# Minibinder recognition of a VapC family toxin

The target was a type II toxin-antitoxin system VapC family toxin from Variovorax sp. KK3.

Target sequence: MLDTDTLIYVYKRAGNCLARLGEHDDDDIAISSINLFELRFGIAKSTNRAQMEAYVNALRERYAILDFDEVASRHGAAIRAQLQSRGTPIGPYDILIAAVALAHDLTIVTRNTREFLRVPRLRVDNWHD

Starting minibinder sequence: RRRSRERTISFMSDILLEFGKIYARSGDPDLAEDILRFIEGNRDILVAAESLDAFDRFLNGEISREEYVAEADRILARRQ

Predicted starting complex, target first:
């Protein structure tokens, strides 16, 4: 499952992200609707709105889009409780993203490995570095 | 792997085709310039792509906007 930063790096051709994406079958790639929201918000402030619409359309036609659903809500509640008890919080959207990844037993692909690795049982990869 | 390279080309081509369809529907000349900038920034991937040829024919007036959209949809559909 591709985190928002990884999606931005693919868009910008930063690091190894585009090449690494090409190494995976399309059926092995997923994106959460939360990551699409973040992508649309970050780019809605830019002058390249049409290019981003094209990018989002290409992503949506090619890859599975995963929602934050009932199963993900149980994972999200557990993550927040565990991290709060340890005094190691992560961002509120990162909790929801991690919850979707756990609900589907997916690896999160992110450069923000330090925060996501705080989540118990979550597999984390970095395609940028 | 050749399949990894093919996926990268098809992914970049899908973005060009979707961008070209937005331009074809809006008629905004500023979008044509933005698409040319996108092509230039990704020429190493797009140099021989069917999607680039389709857009060039549309921009040059060799095909209509309706013909371009139909061609773009045909190319996009083959990847499924």
């Amino acid at each position: 499952m591709l985190d928002t930063d990884t999606l931005i790096y693919v868009y910008k051709r930063a690091g190894n992200c585009l090449a690494r994406l090409g190494e995976h079958d399309d059926d092995d790639i997923a994106i959460s609707s939360i990551n699409l929201f973040e992508l649309r918000f970050g780019i809605a402030k830019s002058t390249n709105r049409a290019q981003m619409e094209a990018y989002v359309n290409a992503l949506r036609e090619r890859y599975a889009i995963l929602d934050f659903d009932e199963v993900a809500s149980r994972h999200g509640a557990a993550i927040r409780a565990q991290l709060q008890s340890r005094g190691t919080p992560i961002g509120p959207y990162d909790i929801l993203i991690a919850a979707v990844a756990l609900a589907h037993d997916l690896t999160i692909v992110t450069r923000n490995t330090r925060e996501f690795l705080r989540v118990p049982r979550l597999r984390v990869d970095n395609w940028h570095d | 792997r050749r399949r990894s390279r093919e996926r990268t080309i098809s992914f970049m081509s899908d973005i060009l085709l979707e961008f070209g369809k937005i331009y074809a529907r809006s008629g905004d000349p500023d979008l044509a310039e933005d698409i040319l900038r996108f092509i230039e920034g990704n020429r190493d991937i797009l140099v021989a792509a069917e999607s680039l040829d389709a857009f060039d024919r549309f921009l040059n007036g060799e095909i209509s906007r309706e013909e371009y959209v139909a061609e773009a949809d045909r190319i996009l559909a083959r990847r499924q």

All structures and outcomes here were computed by a prediction model, not measured, and real binding may differ.

## Helix 1 and the target's Arg13 loop

The first variant combined p.Phe19Leu in binder helix 1 with p.Ile45Ser in helix 2, and the predicted call was greatly reduced binding. Leu19 still met target Ala50, Gln51 and Ala54, but Ser45 gave up the isoleucine's packing against target Arg13. Binder Phe11 also slipped off target Val10 and Leu18, suggesting that the smaller side chains had changed how the binder sat. The starting design remained the running best.

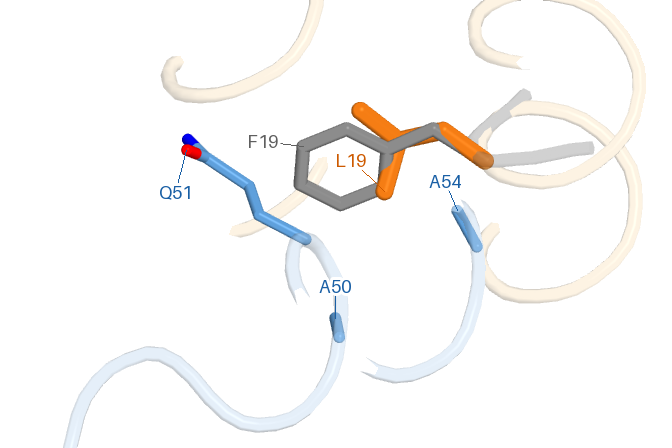
The p.Phe19Leu site beside target Ala50, Gln51 and Ala54, with the old side chain gray, the new one orange and target residues blue. Only one of the repeated predictions is pictured each time, with dashes for its possible hydrogen bonds; the discussion ignores those that don't recur across predictions.

Per the model, p.Ile15Asn with p.Asn42Gly probably lowered affinity sharply. Binder Ile15 had rested against target Tyr55, and Asn42 had hydrogen-bonded to target Arg13. The variant could not be placed reliably, perhaps because a polar amide suited the tyrosine ring poorly and glycine had no side chain to offer the arginine.

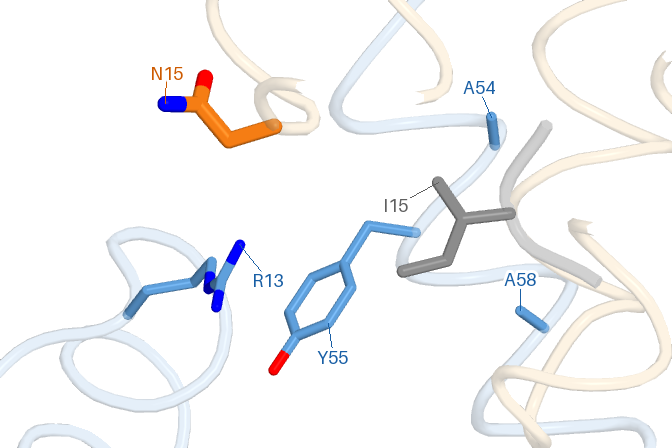
The p.Ile15Asn site, overlaid on the earlier pose, near target Ala54, Tyr55 and Ala58.

The substitutions p.Ser4Leu and p.Ile45Glu were predicted to render the binder less potent than the running best. Leu4, early in helix 1, lay against target Ala19, Gly22 and Glu23 but lacked the serine's hydrogen bond to the Gly22 backbone. Glu45 formed a salt bridge with target Arg13 while binder Asp44 lost its own, so one ion pair merely replaced another. Binder Phe11 also lost touch with target Leu18 and Tyr63.

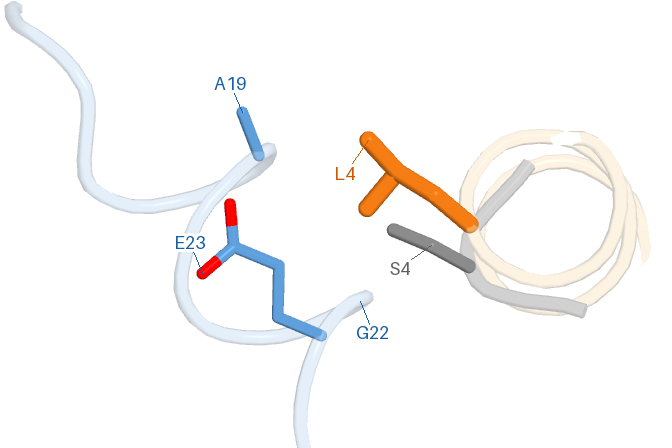
The p.Ser4Leu site with target Ala19, Gly22 and Glu23.

For p.Phe11Trp with p.Ile15Trp, the computed call was far worse. Binder Phe11 had occupied a largely hydrophobic pocket formed by target Val10, Leu18, Leu21, Tyr55, Leu59, Arg62 and Tyr63, and Ile15 had touched Tyr55 one helical turn away. No dependable pose emerged. Two indole rings may have been too bulky for this stretch of the interface.

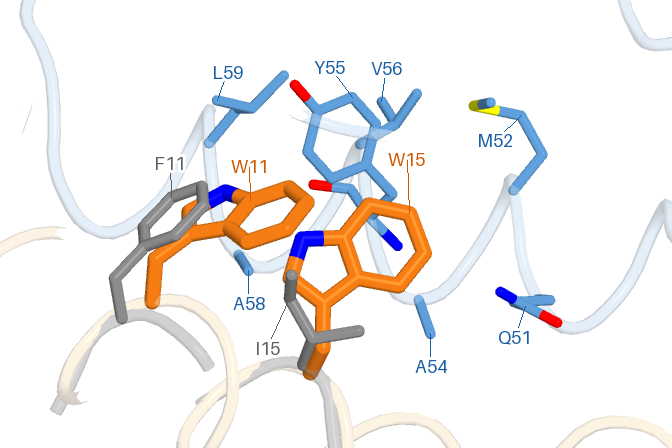
The p.Phe11Trp and p.Ile15Trp sites, overlaid on the earlier pose, near target Ala54, Tyr55, Ala58 and Leu59.

## The Asp25 loop and the hydrophobic pocket

Next came p.Arg7Thr with p.Ile22Asn, and the prediction was a steep loss of binding. Binder Arg7 had reached along target Gly22 and His24, hydrogen-bonding to the Gly22 backbone and pairing with Asp25. At the other end of helix 1, Ile22 had covered target Ala50, Glu53 and Ala54. The model found no convincing pose, plausibly because threonine lacked the reach and charge of arginine, and asparagine the nonpolar surface of isoleucine.

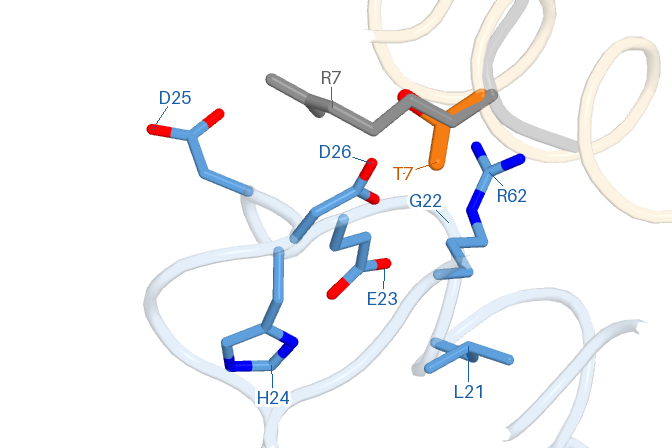
The p.Arg7Thr site with target Gly22, His24, Asp25 and Arg62.

According to the model, p.Arg7Gln with p.Arg79Glu probably lowered affinity. Gln7 still touched target Gly22 and hydrogen-bonded to Arg62, but the Asp25 salt bridge was gone, as were the bonds from binder positions 4 and 7 to the Gly22 backbone. In helix 4, Arg79 had only grazed target Arg62, and Glu79 made no lasting contact. Both changes removed positive charge near an acidic loop, which may have contributed.

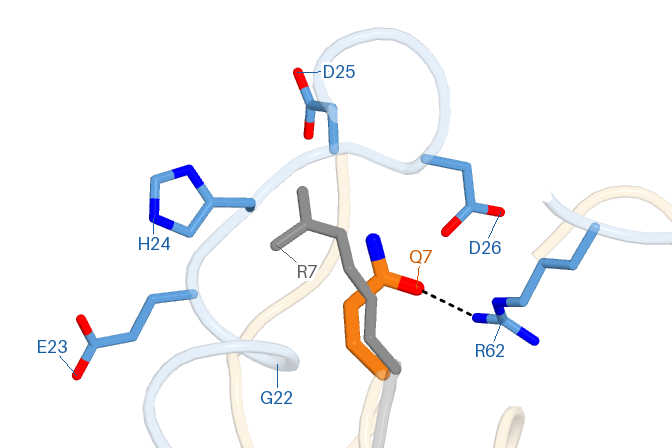
The p.Arg7Gln site with target Gly22, His24, Asp25 and Arg62.

Together, p.Phe11Leu and p.Glu18Leu were expected to leave the binder far less potent. Of the pocket residues that phenylalanine had touched, Leu11 reached only target Arg62. Binder Leu18 kept the glutamate's contacts with target Ala54 and Asn57 and added Ala58, apparently too little to offset a vacated pocket. The hydrogen bond from binder Asn42 to target Arg13 also disappeared.

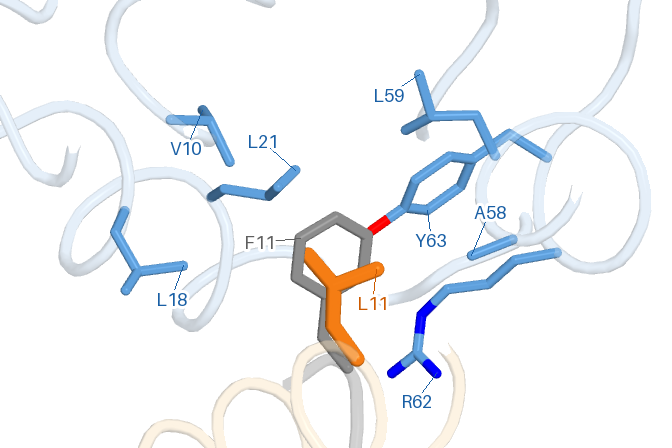
The p.Phe11Leu site among target Val10, Leu18, Leu21, Leu59, Arg62 and Tyr63.

The modelled verdict on p.Asp14Glu with p.Phe19Ile was much worse. Binder Asp14 had formed a salt bridge with target Arg62, and Phe19 had lain over target Ala50, Gln51 and Ala54. Although the substitutions preserved negative charge and hydrophobicity, respectively, the pose became uncertain. Length and shape may have mattered, since glutamate holds its charge farther out and isoleucine lacks a flat ring.

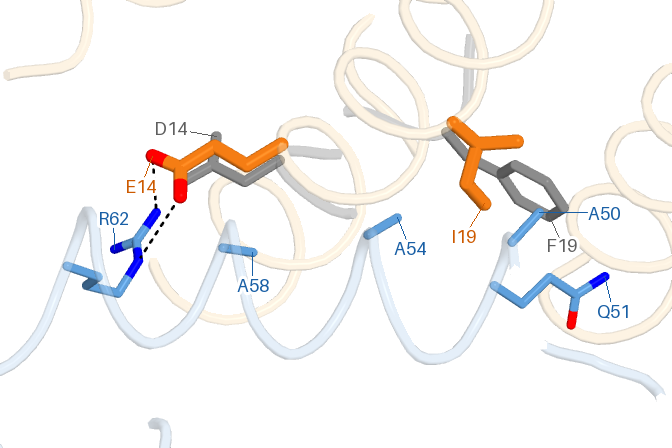
The p.Phe19Ile and p.Asp14Glu sites with target Ala50, Gln51, Ala54, Ala58 and Arg62.

## Around target Arg62

The next variant paired p.Thr8Leu with p.Asp14Thr, and the predicted call was enhanced binding. Binder Leu8 extended the threonine's contact with target Leu18 to include Gly22. Thr14 exchanged the salt bridge for a hydrogen bond to target Arg62 and packed against Ala58, Glu61 and Arg62. Nearby, binder Met12 gained contact with target Leu18, and Ile15 with Ala58, although Ile45 left Arg13.

Closer nonpolar packing along helix 1 may have outweighed the lost ion pair, but neither substitution could be credited alone. Both were carried forward in the new running best.

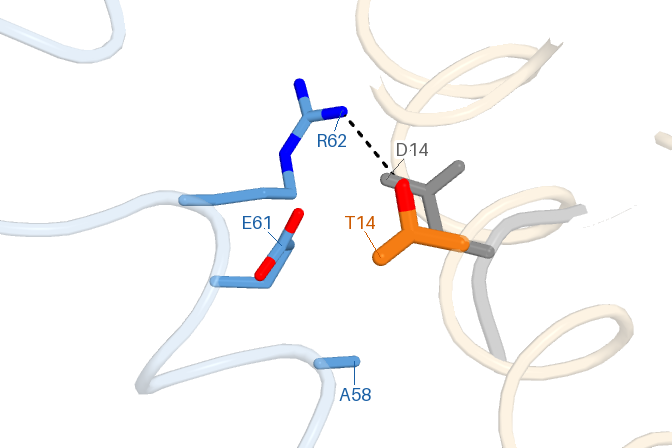
The p.Asp14Thr site with target Ala58, Glu61 and Arg62.

Per the model, adding p.Ser10Ala and p.Arg79Leu probably boosted affinity. Binder Ser10 had hydrogen-bonded to target Arg62, which Ala10 only brushed. In the running best, binder Arg79 had paired with target Asp26, bonded to the Glu61 backbone and leaned on Glu61 and Arg62. Leu79 kept only a backbone hydrogen bond to Arg62.

The contacts did not explain the gain. Alanine's preference for helices, or removal of a positive charge beside target Arg62, might have helped. This variant became the running best, retaining both substitutions.

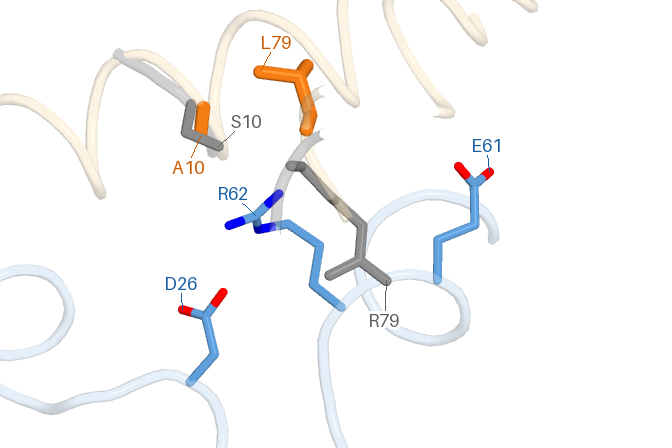
The p.Arg79Leu and p.Ser10Ala sites with target Asp26, Glu61 and Arg62.

## The binding face of helix 1

The pair p.Phe11Gln and p.Phe19Tyr was predicted to make the binder much less potent than the running best, and no reliable pose was found. Glutamine offered a polar amide to the hydrophobic pocket around target Leu18, Leu21 and Leu59, a likely mismatch. Tyrosine added a hydroxyl to the ring that had covered target Ala50, Gln51 and Ala54, but its own effect could not be separated.

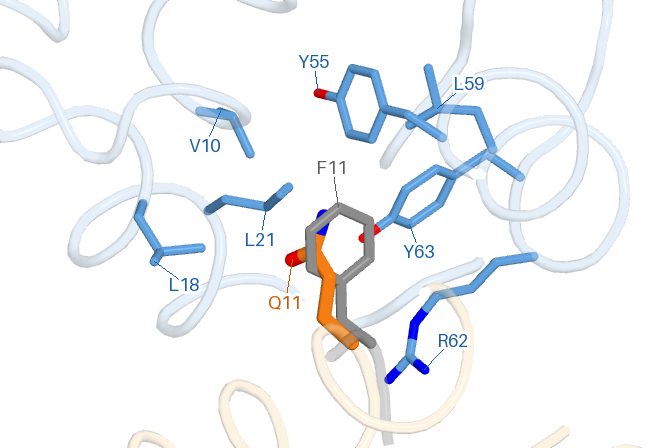
The p.Phe11Gln site among target Val10, Leu18, Leu21, Tyr55, Leu59 and Tyr63.

For p.Leu8His with p.Ile22Val, the computed call was far worse. Binder Leu8 had covered target Leu18 and Gly22, while Ile22 had met target Ala50, Glu53 and Ala54. The complex could not be modelled with confidence. A polar ring at one site and a shorter side chain at the other may have loosened both ends of the helix.

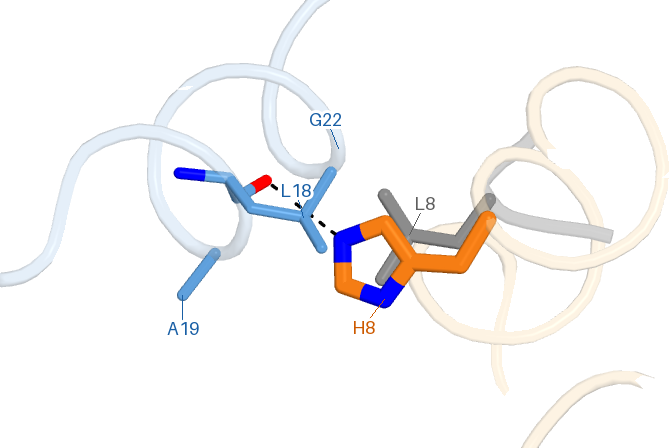
The p.Leu8His site with target Leu18, Ala19 and Gly22.

The combination of p.Ser4His and p.Leu8Ser drew a prediction of greatly reduced binding, with no trustworthy pose. Histidine replaced the small hydroxyl that had bonded to the backbone of target Gly22, and serine removed most of the nonpolar surface facing target Leu18. As with histidine at binder position 8, the result was consistent with a preference for an aliphatic side chain there.

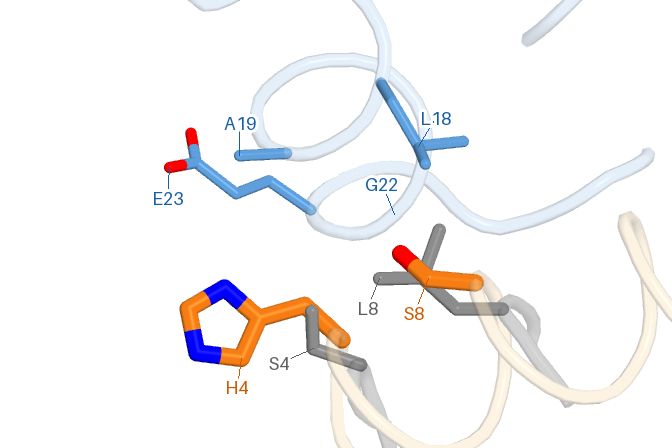
The p.Leu8Ser and p.Ser4His sites with target Leu18, Ala19, Gly22 and Glu23.

In the model, p.Phe11Leu with p.Glu18Asp probably cut affinity severely. Leu11 again touched only target Arg62. Binder Asp18 kept contact with target Ala54 but no longer packed against Asn57 or Glu61, and its negative charge remained close to Glu61. The same withdrawal from the pocket, now with a different accompanying substitution, suggested that leucine could not stand in for the phenyl ring.

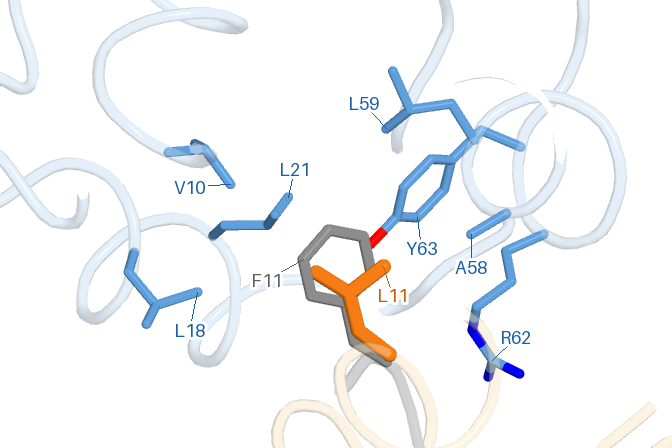
The p.Phe11Leu site near target Val10, Leu18, Leu21, Leu59, Arg62 and Tyr63.

Introducing p.Arg7Tyr and p.Ala10Ser was expected to render the binder far less potent, and left its placement uncertain. Binder Arg7 had bonded to the backbones of target Gly22 and His24 and paired with Asp25, a network that a rigid, neutral tyrosine was unlikely to reproduce. Serine at binder position 10, beside target Arg62, had been compatible with earlier poses, making the lost arginine the likelier cause.

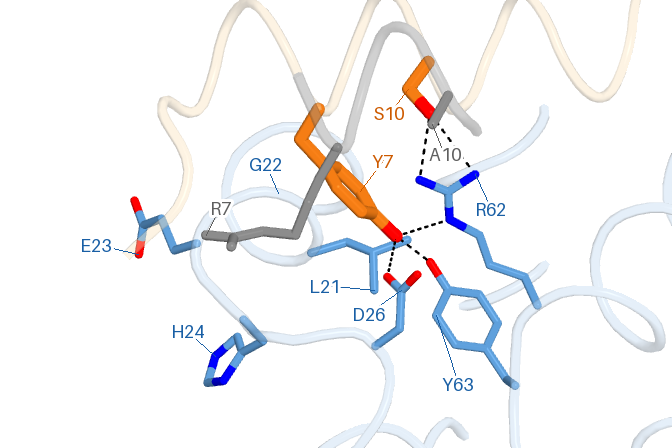
The p.Arg7Tyr and p.Ala10Ser sites with target Gly22, His24, Asp26 and Arg62.

The predicted verdict on p.Thr14Val with p.Ile15Gly was much worse, and the pose was unresolved. Valine resembled threonine in shape but had no hydroxyl for target Arg62. Glycine removed the side chain that had rested on target Tyr55 and Ala58, and may also have destabilized the middle of helix 1.

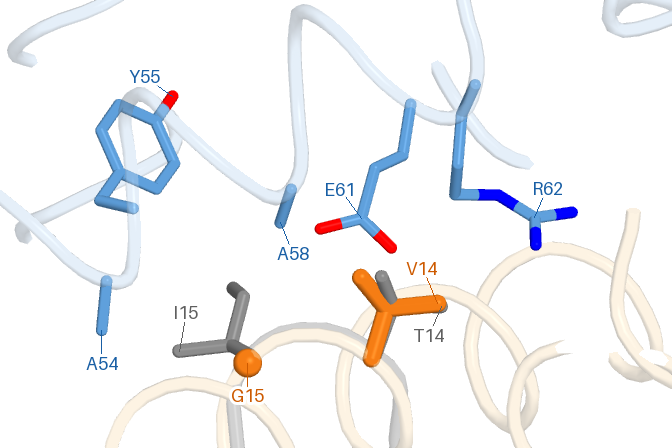
The p.Thr14Val and p.Ile15Gly sites, overlaid on the earlier pose, with target Tyr55, Ala58, Glu61 and Arg62.

## The Ala50–Arg62 helix and the flanking contacts

Another variant carried p.Ile22Lys and p.Asn42Glu, for which the predicted call was sharply reduced binding. On paper, binder Lys22 could have paired with target Glu53, and Glu42 with target Arg13, yet no credible pose formed. Complementary charges apparently did not replace the isoleucine's packing on target Ala50 and Ala54 and the asparagine's hydrogen bond to Arg13.

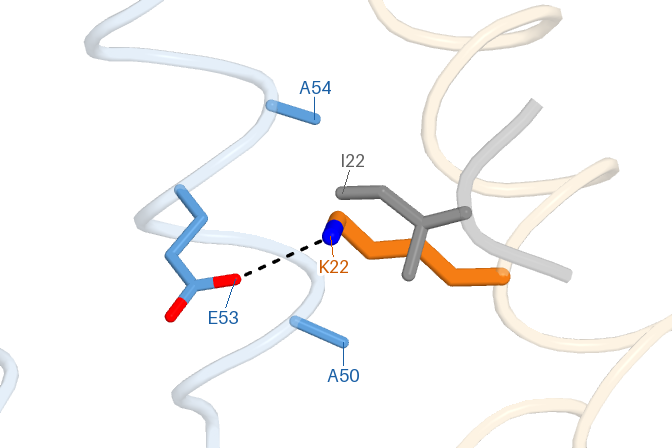
The p.Ile22Lys site with target Ala50, Glu53 and Ala54.

Per the model, p.Thr14Gln with p.Leu79Phe probably weakened binding. Binder Gln14 retained the hydrogen bond to target Arg62 and contact with Ala58, but lost the packing against Glu61 and Arg62. Phe79 only skimmed Arg62, without the earlier backbone hydrogen bond. Binder Glu18 no longer lay near the like charge of target Glu61, but any relief seemed outweighed by the looser fit.

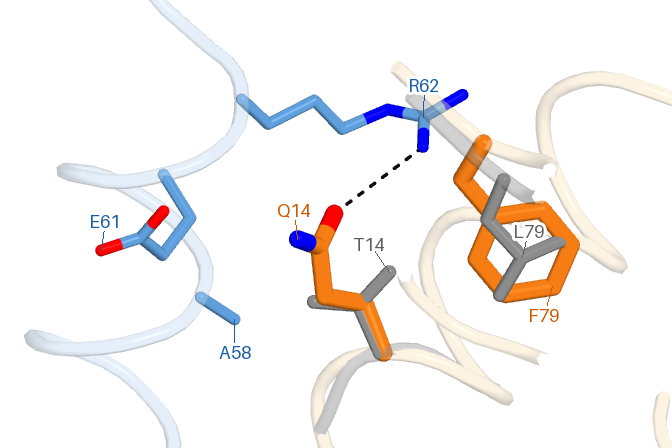
The p.Thr14Gln and p.Leu79Phe sites with target Ala58, Glu61 and Arg62.

The substitutions p.Ile15Leu and p.Asp44Glu were predicted to leave the binder far less potent, with no secure pose. Binder Ile15 had fitted against target Tyr55 and Ala58, and Asp44 had formed a salt bridge with target Arg13. Both changes were conservative, and the contacts did not explain so large a loss, though altered branching or reach may have spoiled a close fit.

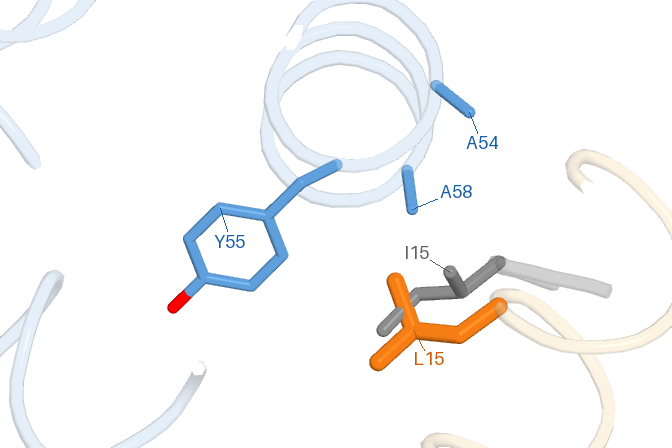
The p.Ile15Leu site with target Ala54, Tyr55 and Ala58.

## The complex and the target's preferences

The best design overall carried p.Thr8Leu, p.Ser10Ala, p.Asp14Thr and p.Arg79Leu. Its interface was modelled with confidence, and it was predicted to bind better than the starting design.

Final sequence: RRRSRERLIAFMSTILLEFGKIYARSGDPDLAEDILRFIEGNRDILVAAESLDAFDRFLNGEISREEYVAEADRILARLQ

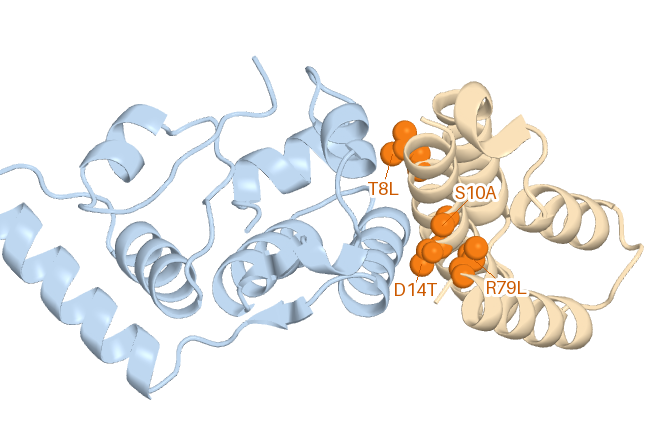
The whole final complex, with the target pale blue, the binder pale orange and side chains that differ from the start as orange spheres.

Because substitutions came in pairs, preferences at single positions remained inferences. The predictions favored a binder whose first helix presented a closely fitted hydrophobic face. At its center, Phe11 filled the pocket of target Val10, Leu18, Leu21, Tyr55, Leu59 and Tyr63. Around it, aliphatic Leu8 covered target Leu18 and Gly22, branched Ile15 met Tyr55 and Ala58, and Phe19 and Ile22 lay over the small side chains of Ala50 and Ala54.

At the edges, the predictions favored polar groups of particular reach: a small hydroxyl at binder position 4 for the target's Gly22 backbone, a long cationic Arg7 for the Asp25 loop, and Asn42 and Asp44 for Arg13. Beside target Arg62, they favored compact, hydrogen-bonding Thr14, accompanied by uncharged Ala10 and Leu79.

The predictions argued against resizing Phe11, making the hydrophobic face polar, removing Arg7, or trading packing for a hoped-for salt bridge. Even swaps within one chemical class appeared in variants that fared badly, suggesting that this target selected for side-chain shape as well as chemistry.